# Tuning an antibody against a DUF3572 protein, side chain by side chain

The target is a DUF3572 domain-containing protein from Alphaproteobacteria: MNKRENAETLALQALGWLLGQEELLPQFLGATGAAPGDLPTLAAEAEFLGAVLDFLLTDDSMVMGFCDAQGLRYEVPMQARLLLPGGAGPHWT

The starting binder is an antibody Fv: VH: QVQLVQSGAEVKKPGASVKVSCKASGYTFTSYNIHWVRQAPGQGLEWMGYIYINIRIAKYHQNFKDRVTMTRDTSISTAYMELSRLRSDDTAVYYCARPGDVLGSYGSLQYWGQGTTVTVSS VL: DIVMSQSPSSLSASVGDRVTITCKSSQSLYYSILNKNYLAWYQQKPGKSPKLLIYWASNRASGVPDRFSGSGSGTDFTLTISSLQPEDFATYYCQQNYEGSTFGQGTKLEIK

Structure prediction before any mutation:
Amino acid sequence: MNKRENAETLALQALGWLLGQEELLPQFLGATGAAPGDLPTLAAEAEFLGAVLDFLLTDDSMVMGFCDAQGLRYEVPMQARLLLPGGAGPHWT
Amino acid sequence: QVQLVQSGAEVKKPGASVKVSCKASGYTFTSYNIHWVRQAPGQGLEWMGYIYINIRIAKYHQNFKDRVTMTRDTSISTAYMELSRLRSDDTAVYYCARPGDVLGSYGSLQYWGQGTTVTVSS
Amino acid sequence: DIVMSQSPSSLSASVGDRVTITCKSSQSLYYSILNKNYLAWYQQKPGKSPKLLIYWASNRASGVPDRFSGSGSGTDFTLTISSLQPEDFATYYCQQNYEGSTFGQGTKLEIK
Repeated sequence: MNKRENAETLALQALGWLLGQEELLPQFLGATGAAPGDLPTLAAEAEFLGAVLDFLLTDDSMVMGFCDAQGLRYEVPMQARLLLPGGAGPHWT
Repeated sequence: QVQLVQSGAEVKKPGASVKVSCKASGYTFTSYNIHWVRQAPGQGLEWMGYIYINIRIAKYHQNFKDRVTMTRDTSISTAYMELSRLRSDDTAVYYCARPGDVLGSYGSLQYWGQGTTVTVSS
Repeated sequence: DIVMSQSPSSLSASVGDRVTITCKSSQSLYYSILNKNYLAWYQQKPGKSPKLLIYWASNRASGVPDRFSGSGSGTDFTLTISSLQPEDFATYYCQQNYEGSTFGQGTKLEIK
């Protein structure tokens, strides 16, 4: 699996984890503006997957909670974010 | 105080395009989606779609998907809706609108622009 | 698309009356993870932009008088005005925002 596909898979896992977080889920939906019925379609968009990781990365306790649940090292979500659209800054192409 | 101020009225011929602007103020522009809703004379509200300001993704209603483009310029806090290949039945008032502040209640449109009248006639 | 159907299309009532407007969706608007129904109600007066009255089926938006209430779940929803005032003459719309968005066709409320 290439690094981009691994980053997309990680972001999908983060989305799945957030959907189980009753306290965080309203905050995530508010920050992204996603309709709940649109989530399956949006999850196919790499830019939206980047936004999922952006939300996670706003709070160290969320990163730790997700990584602990998945058995991941704590730097992994940030590394994945860099591989998704918008992760490298204004001149990322 | 949140405000959405739209561009002025437009008169177009069939086959032309129109681009309506919506300038936002009083809040962090990148934190909320912008929805576009139109209303033909004497008719109900018709949702056209929305754009994610932060990440350049738009979702369009199927009726407009082939003719509408929603964009934004974050440097001037302005959203745009462009409708191409205009027909006489595109004559309507076009509104931009933003969700309210309650997290997770998005899509419930608390703040509305004043509307832009677009008239399509031969 | 989720289709929204309002009933009645129009009604006439007197000041002080209790009025109800119904809205049916072709699919459930209930999101079980948050225990919320993604249904909103709007008021629109001639020549004006719509005004949000109700979100999540039953929550009043800021500044909306408490005579306006929303109820229902799943596919069946009701807007109630408990004591009609002269300023309530308007057209009322329901909106689903569970998947994309769709408005009902509207209900015109006329004061007798």

Binder residues carry HC (heavy chain) or LC (light chain), and residues without either belong to the target. Numbering is sequential along each chain.

The site consists of short helices and the loops between them. The light chain covers L25, P26, P36 and G37, while heavy-chain CDR-H2 reaches L42, E47, F48 and A51. Between these patches, acidic D38 forms a salt bridge with HC K59 and lies near LC E99.

All structures and effects here come from computation, not experiment. Each mutant is built on and compared with the parent, the best design up to that point.

## Mutant 1: CDR-H2 and CDR-H3

If the binder undergoes HC I57L/V102P, its complex is predicted to form far more readily. HC L57 keeps the isoleucine's contact with F48 and trades E47 for E45. HC V102 has no steady partner, whereas proline rests against G30, where the absent side chain lets a ring approach the helix.

HC N33 and HC Y50 lose hydrogen bonds, so better packing or a stiffer loop may outweigh them. Neither substitution can be credited alone, and both carry forward.

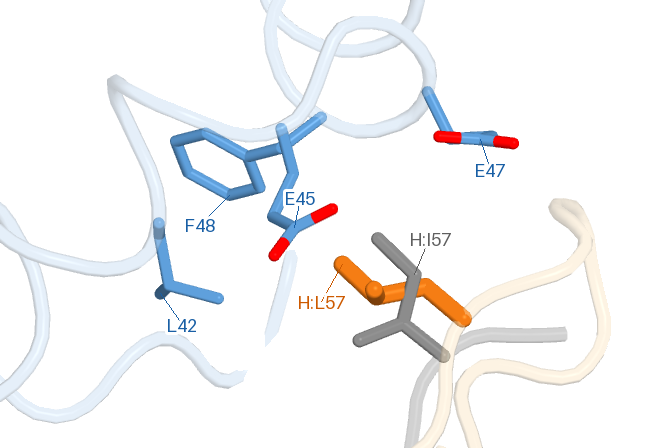
HC I57L, with the old side chain in gray, the new one in orange, and target L42, E45, E47 and F48 in blue. Dashes in these pictures mark polar contacts in a single prediction; only those that persist from model to model count as bonds in the text.

## Mutant 2: CDR-H3 and CDR-L3

In the HC Y106H/LC Y98V mutant, predicted binding is far weaker than in the parent. The parent's HC Y106 lies against L29 and G30, and its LC Y98 covers P36 and G37. Shrinking both rings plausibly removes useful surface, but the mutant has no reliable modelled placement in which to check this.

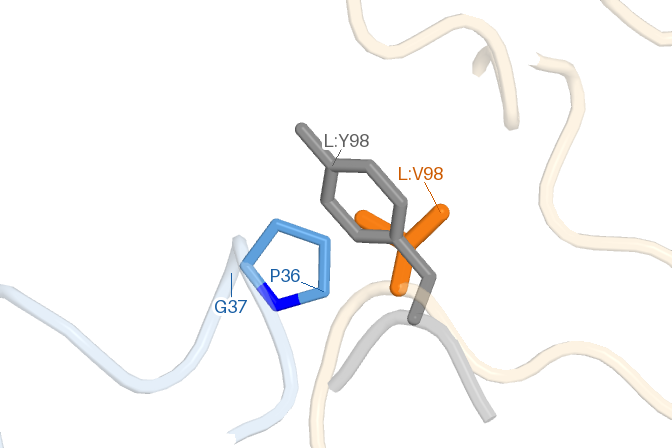
LC Y98V beside target P36 and G37.

## Mutant 3: CDR-H2 and CDR-L1

If HC I55N/LC Y31I is introduced, the computed verdict is severe impairment. In the parent, HC I55 touches E47 and A51, and LC Y31 meets P36. The mutant settles into no convincing complex. A polar amide may suit the first spot poorly, and isoleucine may be a poor stand-in for a flat ring against proline.

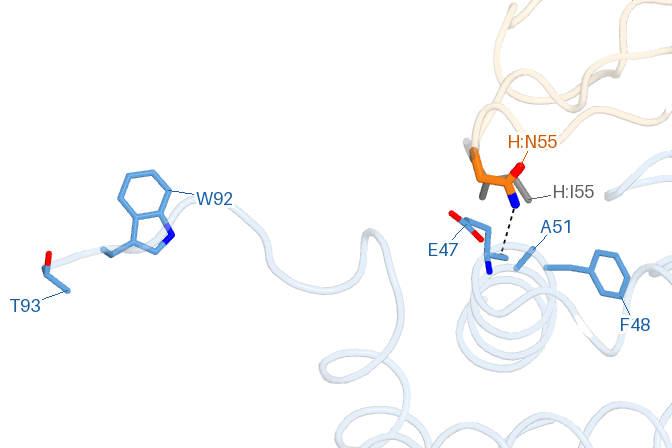
HC I55N with target E47, F48 and A51.

## Mutant 4: Neighbours in CDR-H2

With HC I55L/R56W, the binder is expected to bind worse. HC L55 still reaches E47 and A51. HC R56 only grazes E47, and the tryptophan replacing it finds no steady partner. The contacts explain little, though losing a positive charge near a glutamate could contribute.

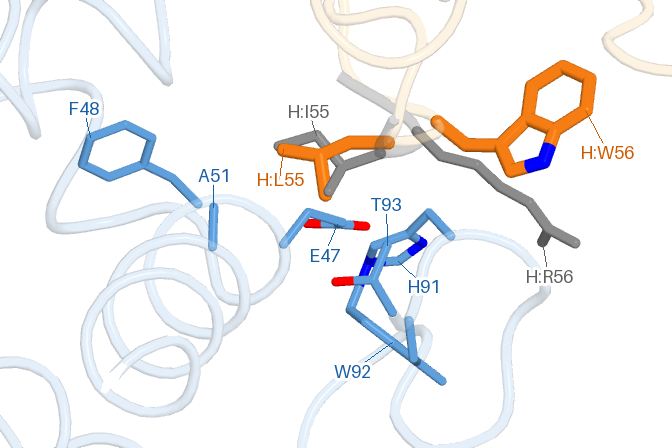
HC I55L/R56W near target E47, F48 and A51.

## Mutant 5: A hydroxyl in CDR-H2

After HC Y52F, the modelled complex forms more readily. The ring keeps T32, L42 and F48 and adds A34, suggesting that this largely nonpolar spot prefers it without a hydroxyl.

Nearby, HC N33 regains its hydrogen bond to the G33 backbone, and HC Y50 bonds to D38 and the A35 backbone, although HC K59 loses its salt bridge. This mutant becomes the parent.

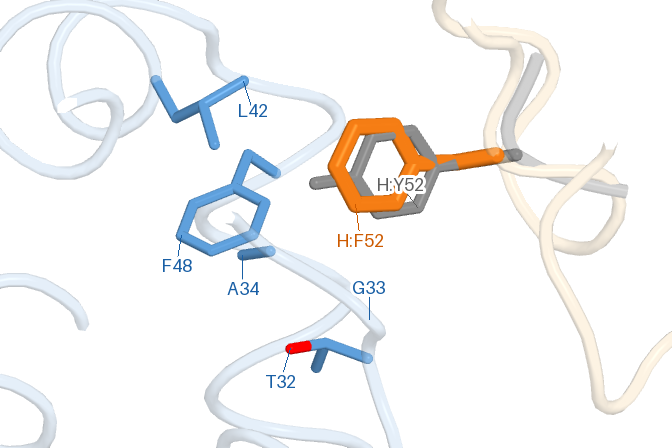
HC Y52F among target T32, A34, L42 and F48.

## Mutant 6: CDR-H2, CDR-L1 and CDR-L3

In the HC Y50L/LC I33L/L34V/E99S mutant, predicted binding is stronger. LC E99 holds a negative charge close to D38, and serine replaces that likely repulsion with a hydrogen bond. HC L50 gives up the tyrosine's hydrogen bonds. LC L33 stays on L25, while LC V34 keeps L25 and P26 but releases L29.

Elsewhere, LC Y31 picks up L29 and HC Y106 bonds to the P26 backbone. Charge relief is an appealing explanation, but it is not tested alone. All four substitutions carry forward.

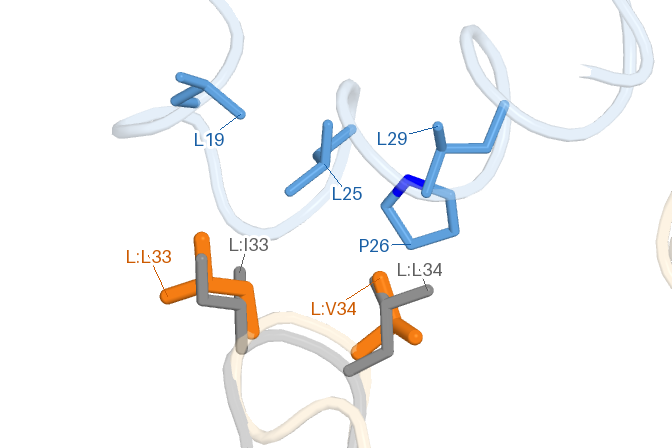
LC I33L/L34V beside target L19, L25, P26 and L29.

## Mutant 7: CDR-H1 and CDR-H2

If HC N33Q/L57W is introduced, the predicted result is impaired binding. The longer amide at HC 33 moves its hydrogen bond from the backbone of T32 to that of G33. HC W57 keeps E45 and adds L42, and HC R56 gains a salt bridge to E47. However, HC I55 loses A51, so the added bulk may disturb the neighbouring fit.

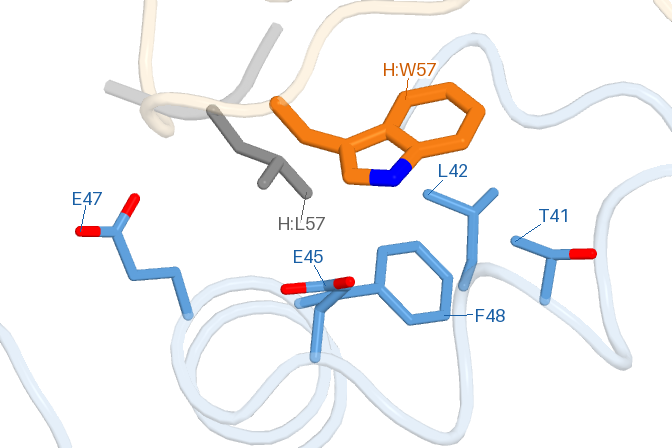
HC L57W with target L42, E45, E47 and F48.

## Mutant 8: Four loops across both chains

With HC N33R/Y106K/LC Y31R/Y98F, the binder is predicted to bind far worse, and no trustworthy arrangement emerges. In the parent, HC N33 bonds to the T32 backbone, and the three tyrosines cover L29, G30, P36 and G37. Long, positively charged side chains probably suit this uncharged surface poorly, since burying a charge means stripping away its water.

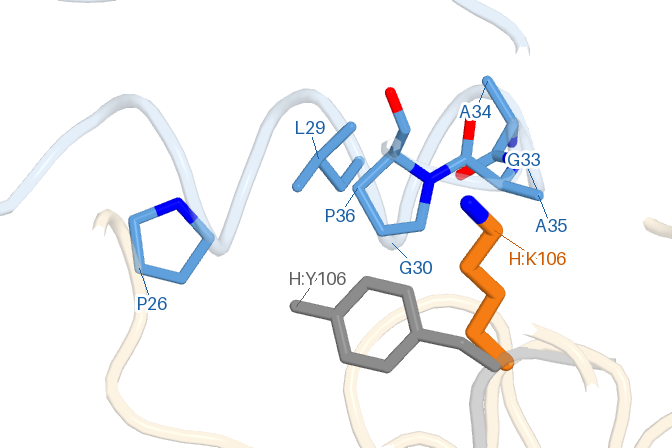
HC Y106K laid onto the parent's pose, near target P26, L29 and G30.

## Mutant 9: CDR-H1 and CDR-L1

If the binder undergoes HC N33S/LC Y31V, the complex is expected to form far less readily. HC S33 loses the hydrogen bond to T32, and LC V31 retains P36 but lets go of L29. HC Y106 also loses its bond to P26. Both new side chains may simply be too short for their partners.

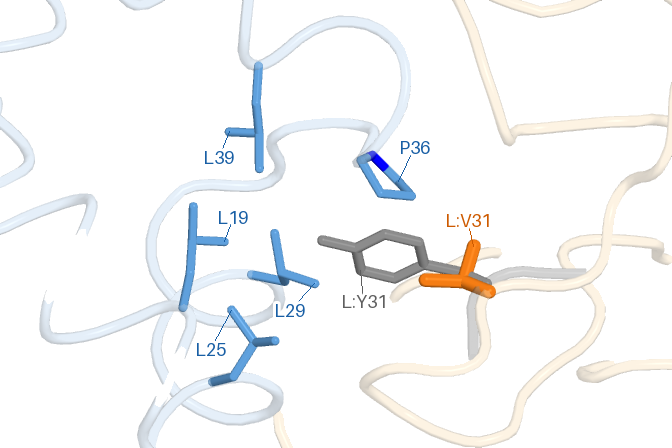
LC Y31V with target L25, L29 and P36.

## Mutant 10: CDR-H3 and CDR-L3

In the HC L103V/LC G100T mutant, computed binding is about as strong as in the parent. HC 103 exchanges a glancing touch on P26 and Q27 for one on G30. LC 100 bonds to D38 through its own backbone, which threonine does too. Neither side chain seems decisive, and the parent stays.

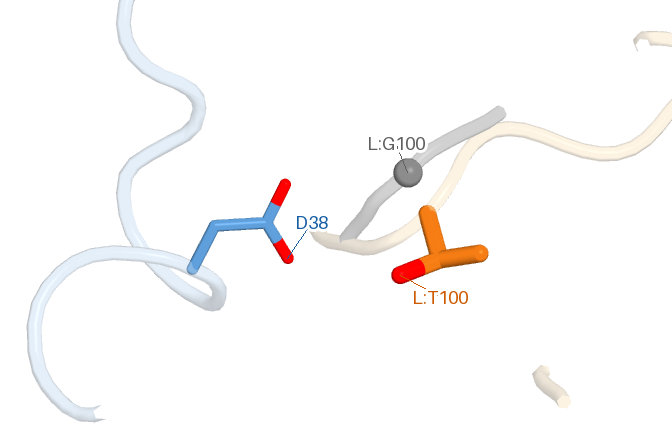
LC G100T beside target D38.

## Mutant 11: Glycine in CDR-H2

If HC L57G is introduced, the modelled verdict is impairment. Leucine leans on E45, whereas glycine makes no lasting contact, and HC F52 also slips off A34. This single substitution shows that the leucine contributes in the model, perhaps through packing, perhaps by keeping the loop less flexible than glycine does.

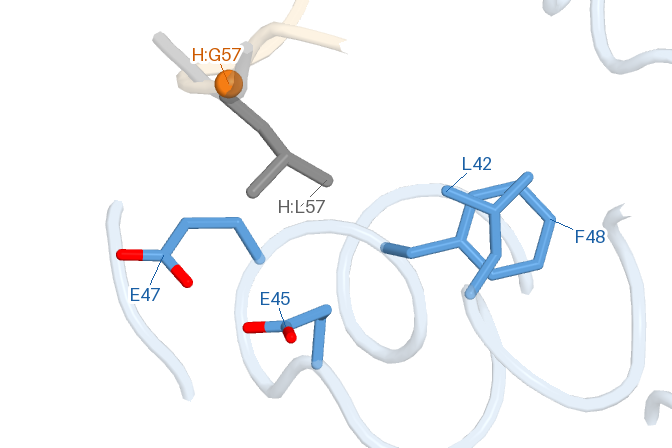
HC L57G near target L42, E45, E47 and F48.

## Mutant 12: Two loops on each chain

With HC N33G/I55V/LC Y31Q/S99A, the binder is expected to bind far worse. The substitutions remove the side chains that hydrogen-bond to T32 and D38, trim the one against E47, F48 and A51, and replace the ring over L29 and P36. These losses may add up, but the modelled complex is too uncertain to say which matters most.

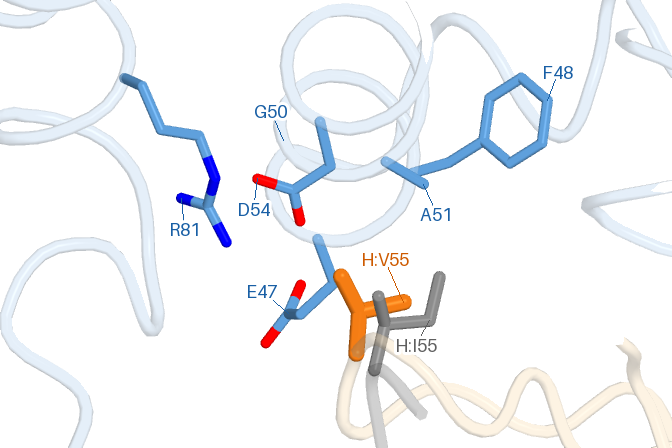
HC I55V with target E47, F48, A51 and D54.

## Mutant 13: Lysine in CDR-L1

After LC L33K, the complex is predicted to form about as readily. Lysine touches L25 as leucine does, presumably using its hydrocarbon stem while the charged tip stays in water. The hydrogen bond from HC Y106 to P26 disappears at no evident cost. The parent keeps its leucine.

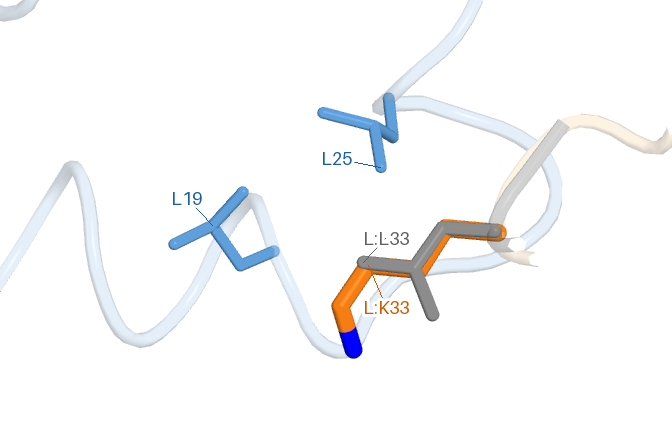
LC L33K beside target L19 and L25.

## Mutant 14: An isoleucine and three tyrosines

In the HC I55P/Y106N/LC Y38F/Y98G mutant, predicted binding is weaker. HC P55 keeps E47 and A51 but loses F48. HC N106 swaps ring packing for hydrogen bonds to the L29 and A34 backbones. In CDR-L1, LC F38 preserves the contact with P36.

LC G98 retains the backbone-to-backbone bond with G37 but no longer covers P36, and LC S99 loses its bond to D38. The new polar contacts apparently cannot repay these losses.

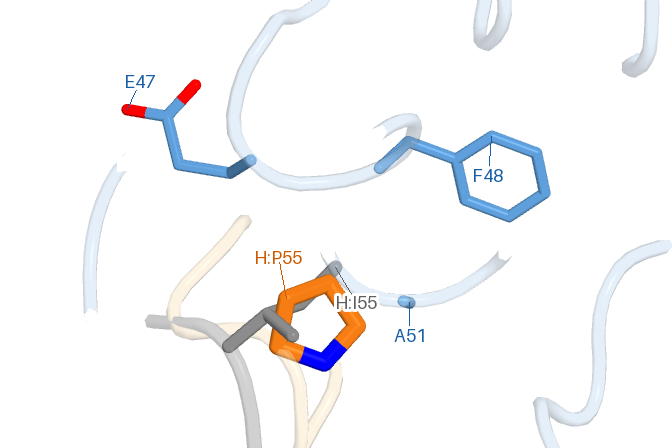
HC I55P with target E47, F48 and A51.

## Mutant 15: CDR-H1, CDR-H2 and CDR-L1

If HC Y32N/I55S/LC Y31F/Y38F is introduced, the computed result is a large impairment. HC 32 has no steady contact before or after, and both light-chain phenylalanines keep the tyrosines' partners. HC S55, however, holds only E47, abandoning F48 and A51. That makes it the leading suspect, although an indirect effect of the others remains possible.

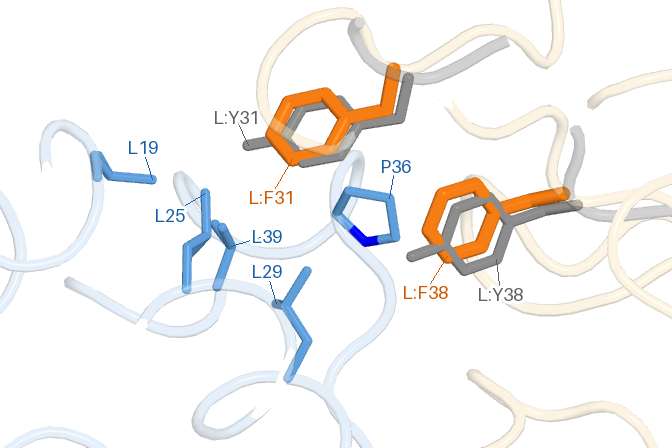
LC Y31F/Y38F near target L29, P36 and L39.

## Mutant 16: CDR-H1, CDR-H3 and CDR-L3

With HC S31N/L103F/LC Y98F/G100F, the binder is predicted to bind about equally well. HC 31 still only brushes A31, while HC F103 makes fuller contact with Q27. LC F98 reproduces the tyrosine's contacts, and LC F100 keeps its backbone bond while settling against D38.

HC K59 shifts from packing against D38 to touching L42 and pairing with E45. Gains and losses may cancel, and the parent is retained.

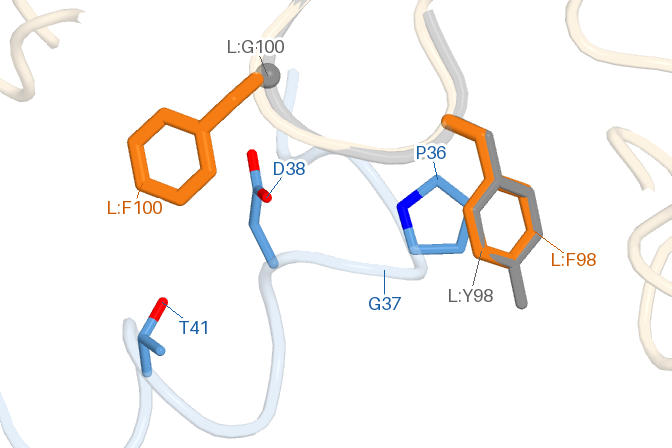
LC Y98F/G100F with target P36, G37, D38 and T41.

## Mutant 17: A hydroxyl in CDR-L1

If the binder undergoes LC Y31F, the modelled complex forms about as readily. Phenylalanine covers L29 and P36 as tyrosine does, so the hydroxyl appears dispensable. This also suggests that mutant 15 suffers from its other substitutions. The parent is unchanged.

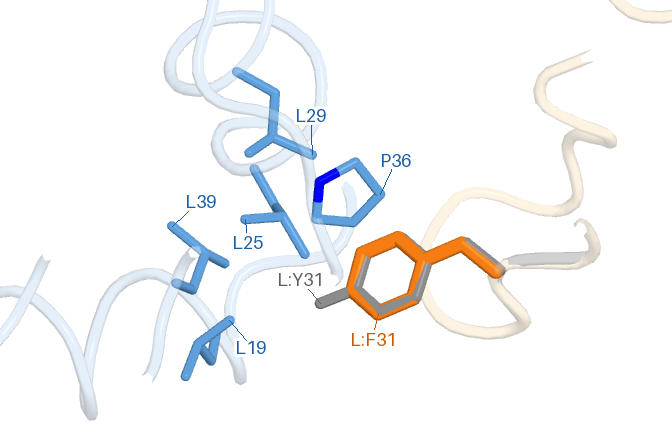
LC Y31F beside target L25, L29 and P36.

## The best design

Mutant 6 ranks best overall and is predicted to bind far better than the start. It carries HC Y50L/Y52F/I57L/V102P and LC I33L/L34V/E99S.

Its sequence is: VH: QVQLVQSGAEVKKPGASVKVSCKASGYTFTSYNIHWVRQAPGQGLEWMGLIFINIRLAKYHQNFKDRVTMTRDTSISTAYMELSRLRSDDTAVYYCARPGDPLGSYGSLQYWGQGTTVTVSS VL: DIVMSQSPSSLSASVGDRVTITCKSSQSLYYSLVNKNYLAWYQQKPGKSPKLLIYWASNRASGVPDRFSGSGSGTDFTLTISSLQPEDFATYYCQQNYSGSTFGQGTKLEIK

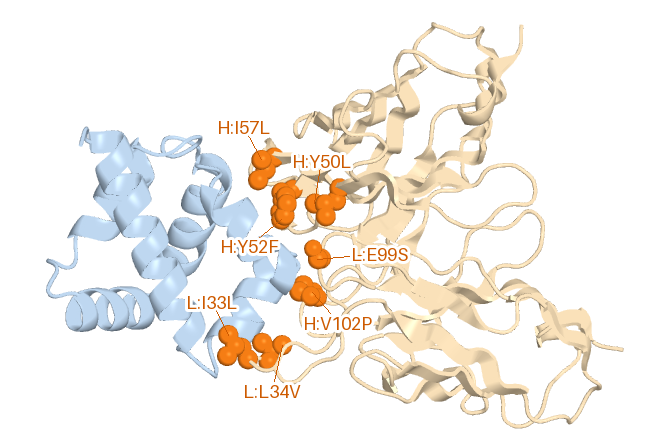
The whole final complex, with the target in pale blue, the binder in pale orange, and side chains that differ from the start as orange spheres.

## What this target wants

The predictions favor aromatic rings over L29, G30, P36 and G37, supplied by HC 106, LC 31, LC 38 and LC 98. Phenylalanine serves as well as tyrosine at LC 31, and apparently at LC 98. Across A34, L42 and the stretch from E45 to A51, they favor nonpolar side chains: phenylalanine at HC 52, isoleucine at HC 55 and leucine at HC 57.

The favored design also has proline at HC 102 against G30, asparagine at HC 33 bonding to the T32 backbone, and a neutral hydrogen-bond donor at LC 99 joining HC K59 at D38. Many of these preferences rest on grouped substitutions and remain tentative. LC 33, LC 100 and HC 103 appear more forgiving.

The models argue against replacing the central rings with small or charged side chains, putting a polar residue at HC 55, cutting HC 57 back to glycine, or placing an acid beside D38.